# A minibinder for bacterial small ribosomal subunit protein bS16

Target bS16: MMLAIRLMRMGAKKRPSYRIVVKEKLSKRDGACLENLGFYNPTRNPAELRLDGERAQYWLERGAQPTETVRRLIKVNQKTQAHEATDAAAADETITPASA

Starting binder: DPASEAEDARFEKDMQKHYDVVEAVVERAFKEGLGLSEKELKAKALRVFKERGIPFSKKYDQVVGAQVEGLANEAEEELLAAQ

The predicted pose of the binder on its target:
Amino acid sequence: MMLAIRLMRMGAKKRPSYRIVVKEKLSKRDGACLENLGFYNPTRNPAELRLDGERAQYWLERGAQPTETVRRLIKVNQKTQAHEATDAAAADETITPASA
Amino acid sequence: DPASEAEDARFEKDMQKHYDVVEAVVERAFKEGLGLSEKELKAKALRVFKERGIPFSKKYDQVVGAQVEGLANEAEEELLAAQ
């Protein structure tokens, strides 16, 4: 049994949004979705991406196969999280100058 | 801001044009049984964008990738449901 992490289209045909889901790779029906990891809204500018990186890693370690697009979204999310953590640390260092 | 609103409208319009091309490429590939990967489907769509003069830049790369996957997944699911 092979698991995949892939997109499931929501929204209108020409205004799609996507859920990022874990499901059986050879499933014949939608009822095999094991977990919803988040969503990707490319119709927004900038695109809206929410992805539970910890849950994605959990399934990757269990052999779930991400599609090429999902793999890129996971990487983007990791880069964003690392950048936000760095910005938070920098902001934390500068908060005290006002002592206010 | 009118400039920001115009940019958003252009982005959405371009994305809709991309979607129409990707849909046609994916549907044809599945109808003809070509067995193309997502990367190959995306490459075909990008070639059509260039041929038709449809604007494409790096800011659309991720979106077009998602369009390709979503439409390919839907086509695959329709095939499985027909079995």
């Amino acid at each position: 049994m092979m698991l995949a992490i892939r997109l499931m289209r929501m929204g209108a045909k020409k205004r799609p949004s996507y859920r990022i889901v874990v499901k059986e790779k050879l499933s014949k029906r939608d009822g095999a979705c094991l977990e919803n990891l988040g969503f990707y809204n490319p119709t927004r500018n900038p695109a809206e991406l929410r992805l539970d990186g910890e849950r994605a890693q959990y399934w990757l370690e269990r052999g779930a196969q991400p599609t090429e697009t999902v793999r890129r979204l996971i990487k983007v999310n990791q880069k964003t999280q690392a950048h936000e953590a760095t910005d938070a640390a920098a902001a934390d260092e500068t908060i005290t100058p006002a002592s206010a | 801001d009118p400039a920001s609103e115009a940019e958003d409208a252009r982005f959405e319009k371009d994305m809709q044009k991309h979607y129409d091309v990707v849909e046609a490429v994916v549907e044809r590939a599945f109808k003809e049984g070509l067995g193309l990967s997502e990367k190959e489907l995306k490459a075909k769509a990008l070639r059509v964008f260039k041929e038709r003069g449809i604007p494409f830049s790096k800011k659309y790369d991720q979106v077009v990738g998602a369009q390709v996957e979503g439409l390919a997944n839907e086509a695959e699911e329709e095939l499985l449901a027909a079995q």

All structures and binding outcomes here are computed predictions, with no measurements behind them.

## The ends of the interface

Q: The starting binder is the initial reference. Its D8, in helix 1, grazes target N45. What does the replacement D8→Q do?

A: Predicted binding is essentially unchanged, so the reference stays. Q8 hydrogen-bonds to the backbone of target T43, a gain perhaps offset by binder Y19 losing contact with target P16.

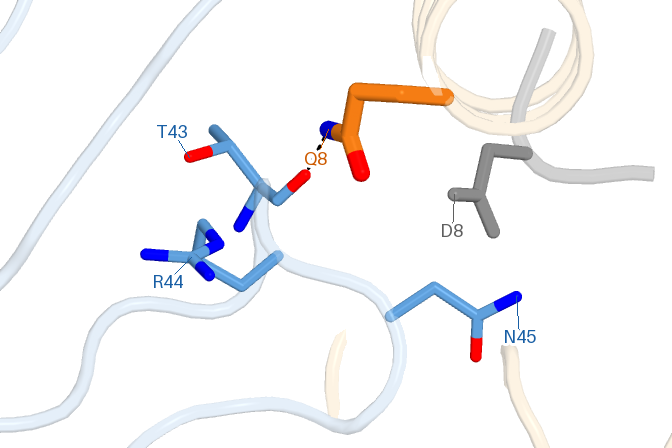
D8→Q near target T43, R44 and N45, with the old side chain gray, the new one orange and target residues blue. The close-ups each come from a single predicted structure, whose polar contacts are dashed; the text follows the consensus of the predictions, so the two can differ.

Q: Binder E23 in helix 1 forms a salt bridge with target K13, and L80 in helix 3 rests against target K28. What about E23→W + L80→Q?

A: Predicted affinity decreases. The variant cannot be placed reliably, so its contacts are unknown. Losing either the charge pair or the nonpolar packing could be responsible.

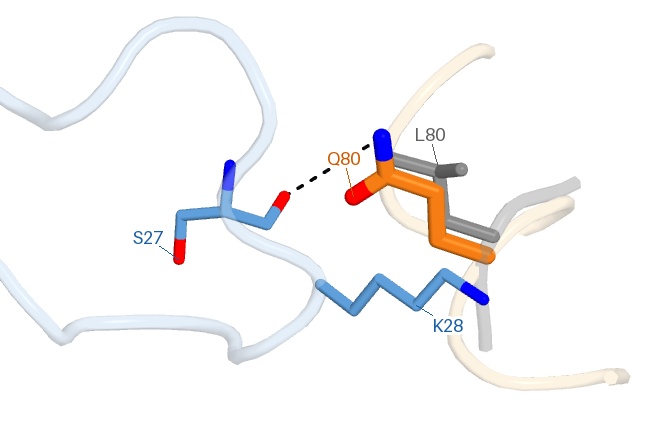
L80→Q beside target S27 and K28.

## Along helix 3

Q: Binder A66 sits against target Y18 and Y40, while Q67 brushes that same Y18. How does A66→G + Q67→S fare?

A: Predicted binding is much weaker, and no dependable bound structure emerges. Glycine may cost both methyl packing and helix stability, though neither replacement is isolated.

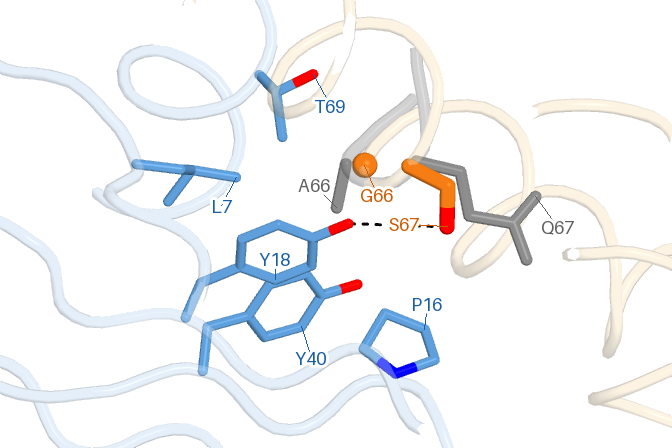
A66→G + Q67→S near target Y18 and Y40.

Q: The backbone of binder G65 hydrogen-bonds to target T69. What follows from G65→D?

A: Predicted affinity holds about level, and the reference is retained. D65 forms a salt bridge with target R72 while binder D61 loses its own, suggesting that one acid merely substitutes for another.

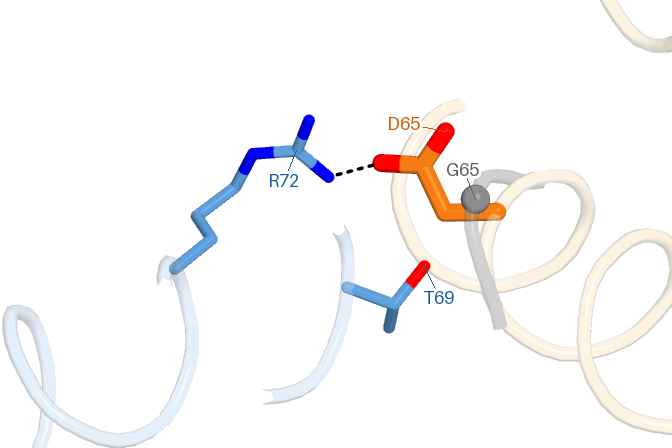
G65→D with target T69 and R72.

Q: Binder E77 pairs with target K23. What happens with the shorter acid, E77→D?

A: The variant is predicted to bind more tightly and becomes the reference. D77 forms salt bridges with both target R6 and K23. The shorter side chain probably positions its charge better between them, outweighing some packing lost elsewhere.

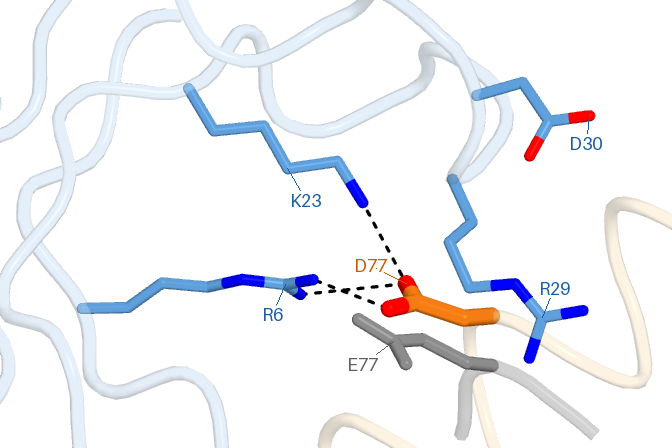
E77→D near target R6 and K23.

## Across the binder's helices

Q: Binder D8 now touches and hydrogen-bonds to target N45, and G65 grazes target T69. What does D8→Q + G65→D do here?

A: The modelled interaction gets stronger, and both replacements are carried forward. Q8 bonds to the backbone of target T43, D65 still only grazes T69, and binder Y19 and Q62 gain packing against target P16 and R72, respectively. Each replacement was neutral alone, so the benefit may depend on their combination or on binder D77.

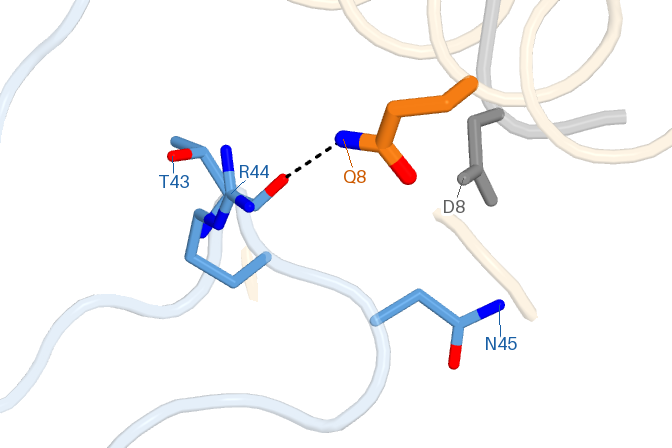
D8→Q beside target T43, R44 and N45.

Q: Binder Y19 hydrogen-bonds to target R9 and lies against R9, K13 and P16; binder D77 bridges target R6 and K23. What is the effect of Y19→E + D77→W?

A: Predicted affinity decreases sharply. E19 pairs with target R9 and retains P16 but loses K13. W77 lies against target R6, M8, K28 and R29 without salt bridges. The new contacts apparently cannot make up for the lost tyrosine ring, the lost charge at 77, or both.

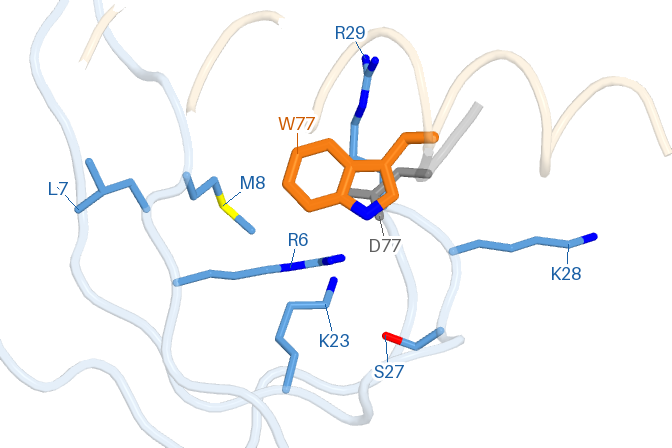
D77→W among target R6, M8, K23, K28 and R29.

Q: Binder E38 in helix 2 has no lasting target contact, and D65 only skims target T69. How does E38→D + D65→Y compare?

A: It is predicted to destabilize the complex greatly. D38 remains unengaged, Y65 just brushes target T69 and R72, and binder D77 loses its bridge to target K23. The bulky ring might shift helix 3, but the local contacts explain little.

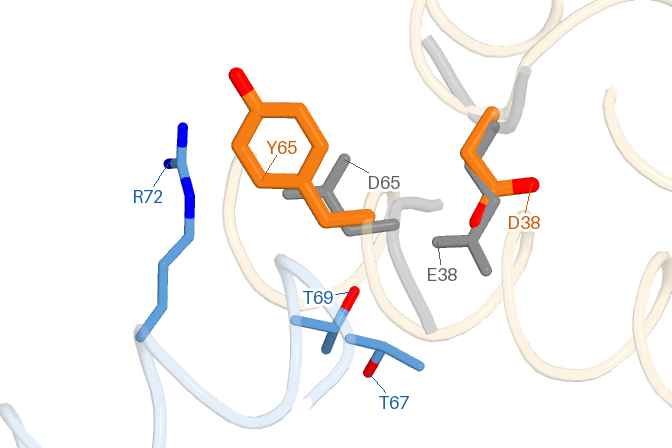
E38→D + D65→Y with target T67, T69 and R72.

## Around the target's R9 strand and P42 loop

Q: Binder F11 in helix 1 lightly touches target P42 and T43. E74 in helix 3 lies against target R9 in a salt bridge. What comes of F11→V + E74→G?

A: The variant is predicted to bind far more weakly, and its placement is uncertain. Removing the acid is a plausible cause, although both new residues also tend to suit helices less well.

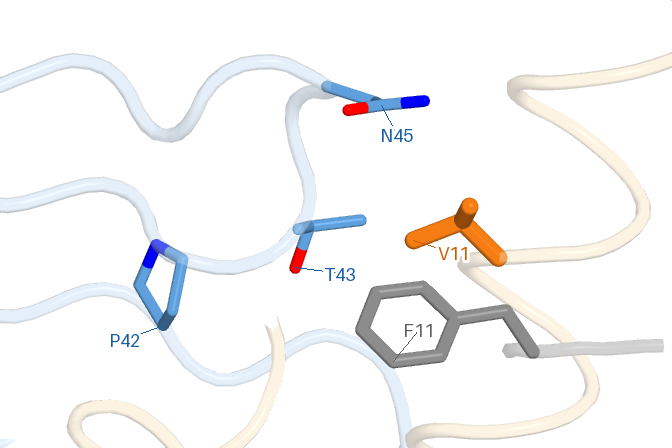
F11→V near target P42, T43 and N45.

Q: Binder G70 in helix 3 scarcely meets target Y18, and E74 pairs with target R9. What does G70→I + E74→D give?

A: The modelled interaction gets much weaker. I70 presses against target L7 and Y18, and D74 switches to target R6. Binder E69 loses its hold on target L7, suggesting that the added bulk displaces the helix from the strand.

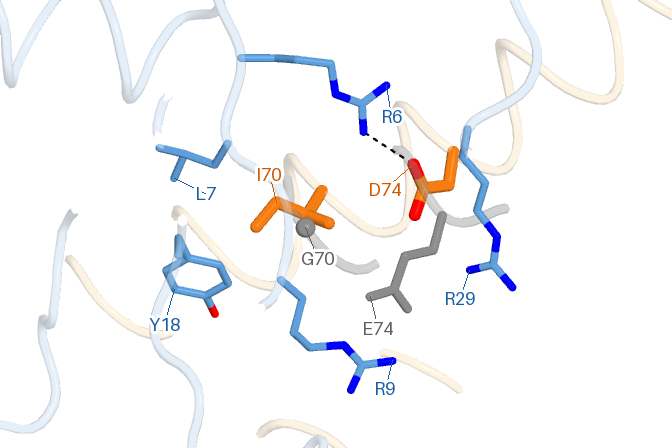
G70→I + E74→D with target R6, L7, R9 and Y18.

Q: Binder E69 in helix 3 packs against target L7 and T67, hydrogen-bonding to T67 and the L7 backbone. Binder E74 engages target R9. What about E69→Q + E74→I?

A: Predicted affinity falls steeply, with no trustworthy bound arrangement. Removing both acids probably undermines the polar contacts along this positively charged strand.

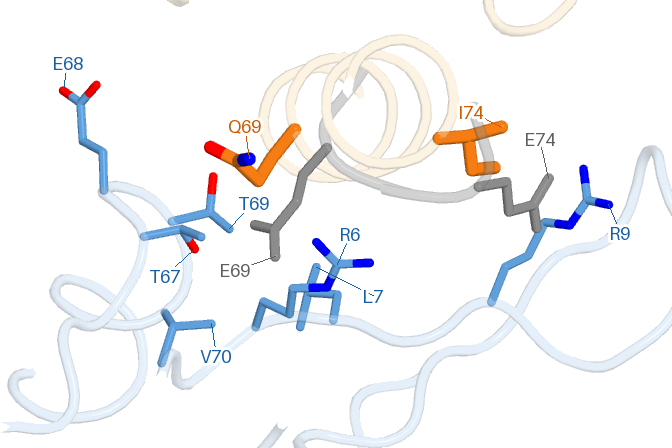
E69→Q + E74→I near target L7, R9 and T67.

Q: Binder F11 makes only glancing contact with target P42 and T43. What does adding a hydroxyl through F11→Y do?

A: Predicted binding is weaker. Yet Y11 hydrogen-bonds to the backbone of target P42 and rests against T43 and N45. These contacts do not explain the loss; stripping water from the hydroxyl may cost more than the bond returns.

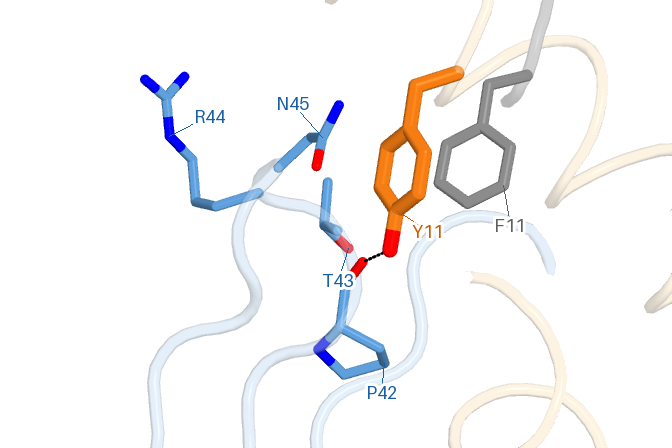
F11→Y beside target P42, T43 and N45.

Q: With binder E69 holding target L7 and T67, and E74 paired with target R9, how does E69→N + E74→R fare?

A: This variant is predicted to bind more weakly. N69 preserves the hydrogen bonds to target L7 and T67, whereas R74 finds no steady partner. Placing a positive charge near target R9 is a likely liability, though its effect is not isolated.

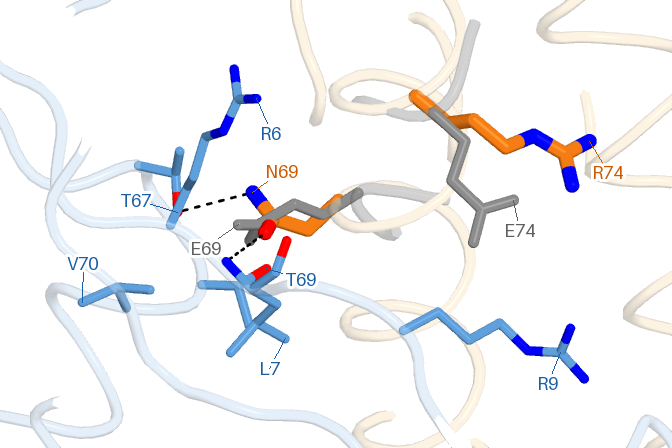
E69→N + E74→R with target L7, R9 and T67.

## The target's K14 and R15 loop

Q: Binder D1, in the N-terminal loop, has no persistent target contact, and Q16 in helix 1 leans on target K14. What results from D1→S + Q16→E?

A: Predicted affinity increases, making this variant the reference. E16 keeps the contact with target K14 and adds packing and a salt bridge with R15. Binder E12, Y19 and D20 also gain packing on this loop. S1 remains unengaged, so the new charge pair is the likelier contributor, although the replacements come together.

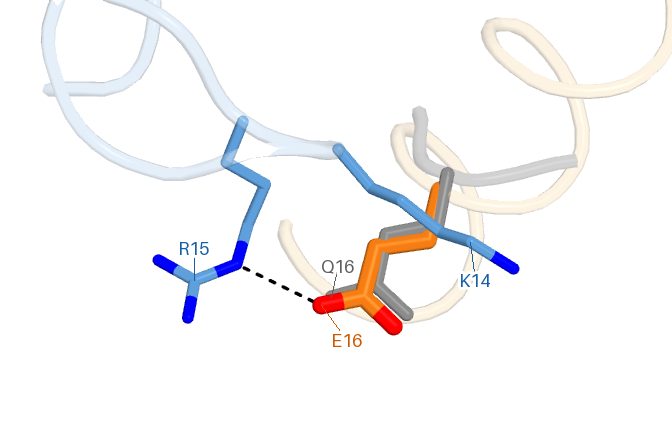
Q16→E beside target K14 and R15.

## Helix 3 near target R6 and K28

Q: Binder E74 packs and pairs with target R9, while A81 has no regular partner. What does E74→D + A81→L change?

A: Predicted binding stays about the same, and the reference stands. D74 keeps the salt bridge but not the packing, and L81 meets target K28. The shorter acid seems tolerable here, which points toward I70 as the problem in G70→I + E74→D, unless L81 is compensating.

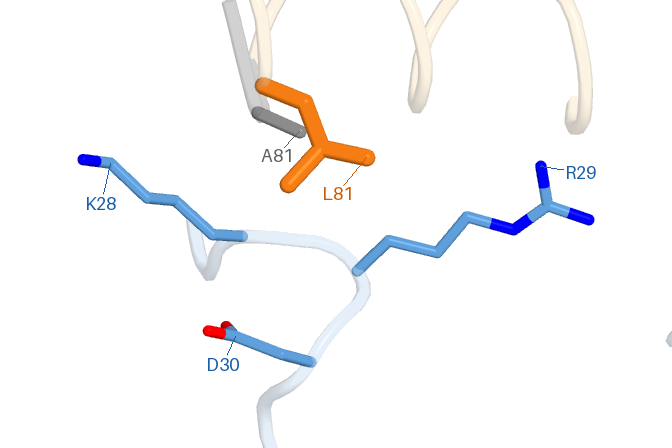
A81→L near target K28, R29 and D30.

Q: Binder Q67 grazes target Y18, and N73 lies against target R6 while hydrogen-bonding to the L7 backbone. What is the effect of Q67→S + N73→Y?

A: The pair is predicted to destabilize the complex severely. S67 still grazes target Y18, while Y73 packs against target R6 and R29 but loses the backbone bond. That loss is a plausible cause, although Q67→S, also present in an earlier unfavorable variant, cannot be cleared.

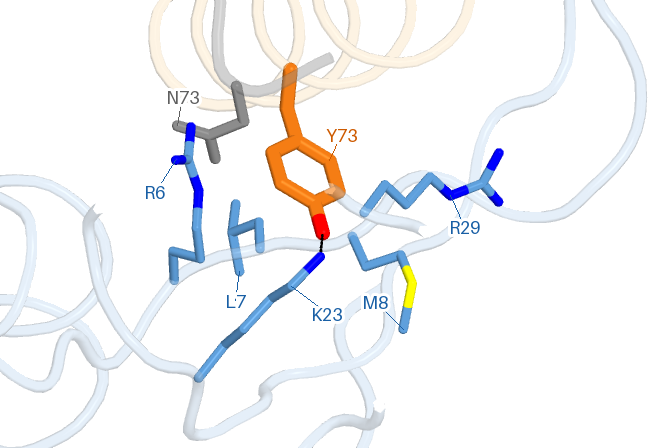
N73→Y with target R6, L7 and R29.

## The whole interface

The best design carries D1→S + D8→Q + Q16→E + G65→D + E77→D. It is predicted to bind far more tightly than the start, with a confidently modelled interface.

Its sequence: SPASEAEQARFEKDMEKHYDVVEAVVERAFKEGLGLSEKELKAKALRVFKERGIPFSKKYDQVVDAQVEGLANEAEDELLAAQ

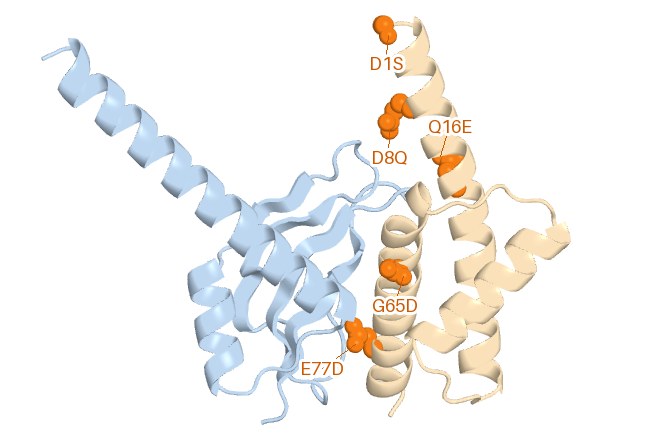
The final complex, with the target pale blue, the binder pale orange and side chains that differ from the start as orange spheres.

The predictions favor acids matched to the target's basic patches. On helix 1, binder E12 and E16 pair with target R15 and binder D20 with target K14, while the binder's aromatic Y19 covers target K13, K14 and P16. On helix 3, they favor an acid at 74 facing target R9 and the short D77 between target R6 and K23.

Polar side chains at binder 69 and 73 reach the backbone of target L7, and binder Q8 reaches that of target T43. Near target Y18, the small binder residues A66 and G70 appear preferable.

The predictions argue against tyrosine at binder 11. Judging from paired replacements, they also disfavor bulky residues at 65, 70, 73 and 77, glycine at 66, and removing or reversing the charge at 74.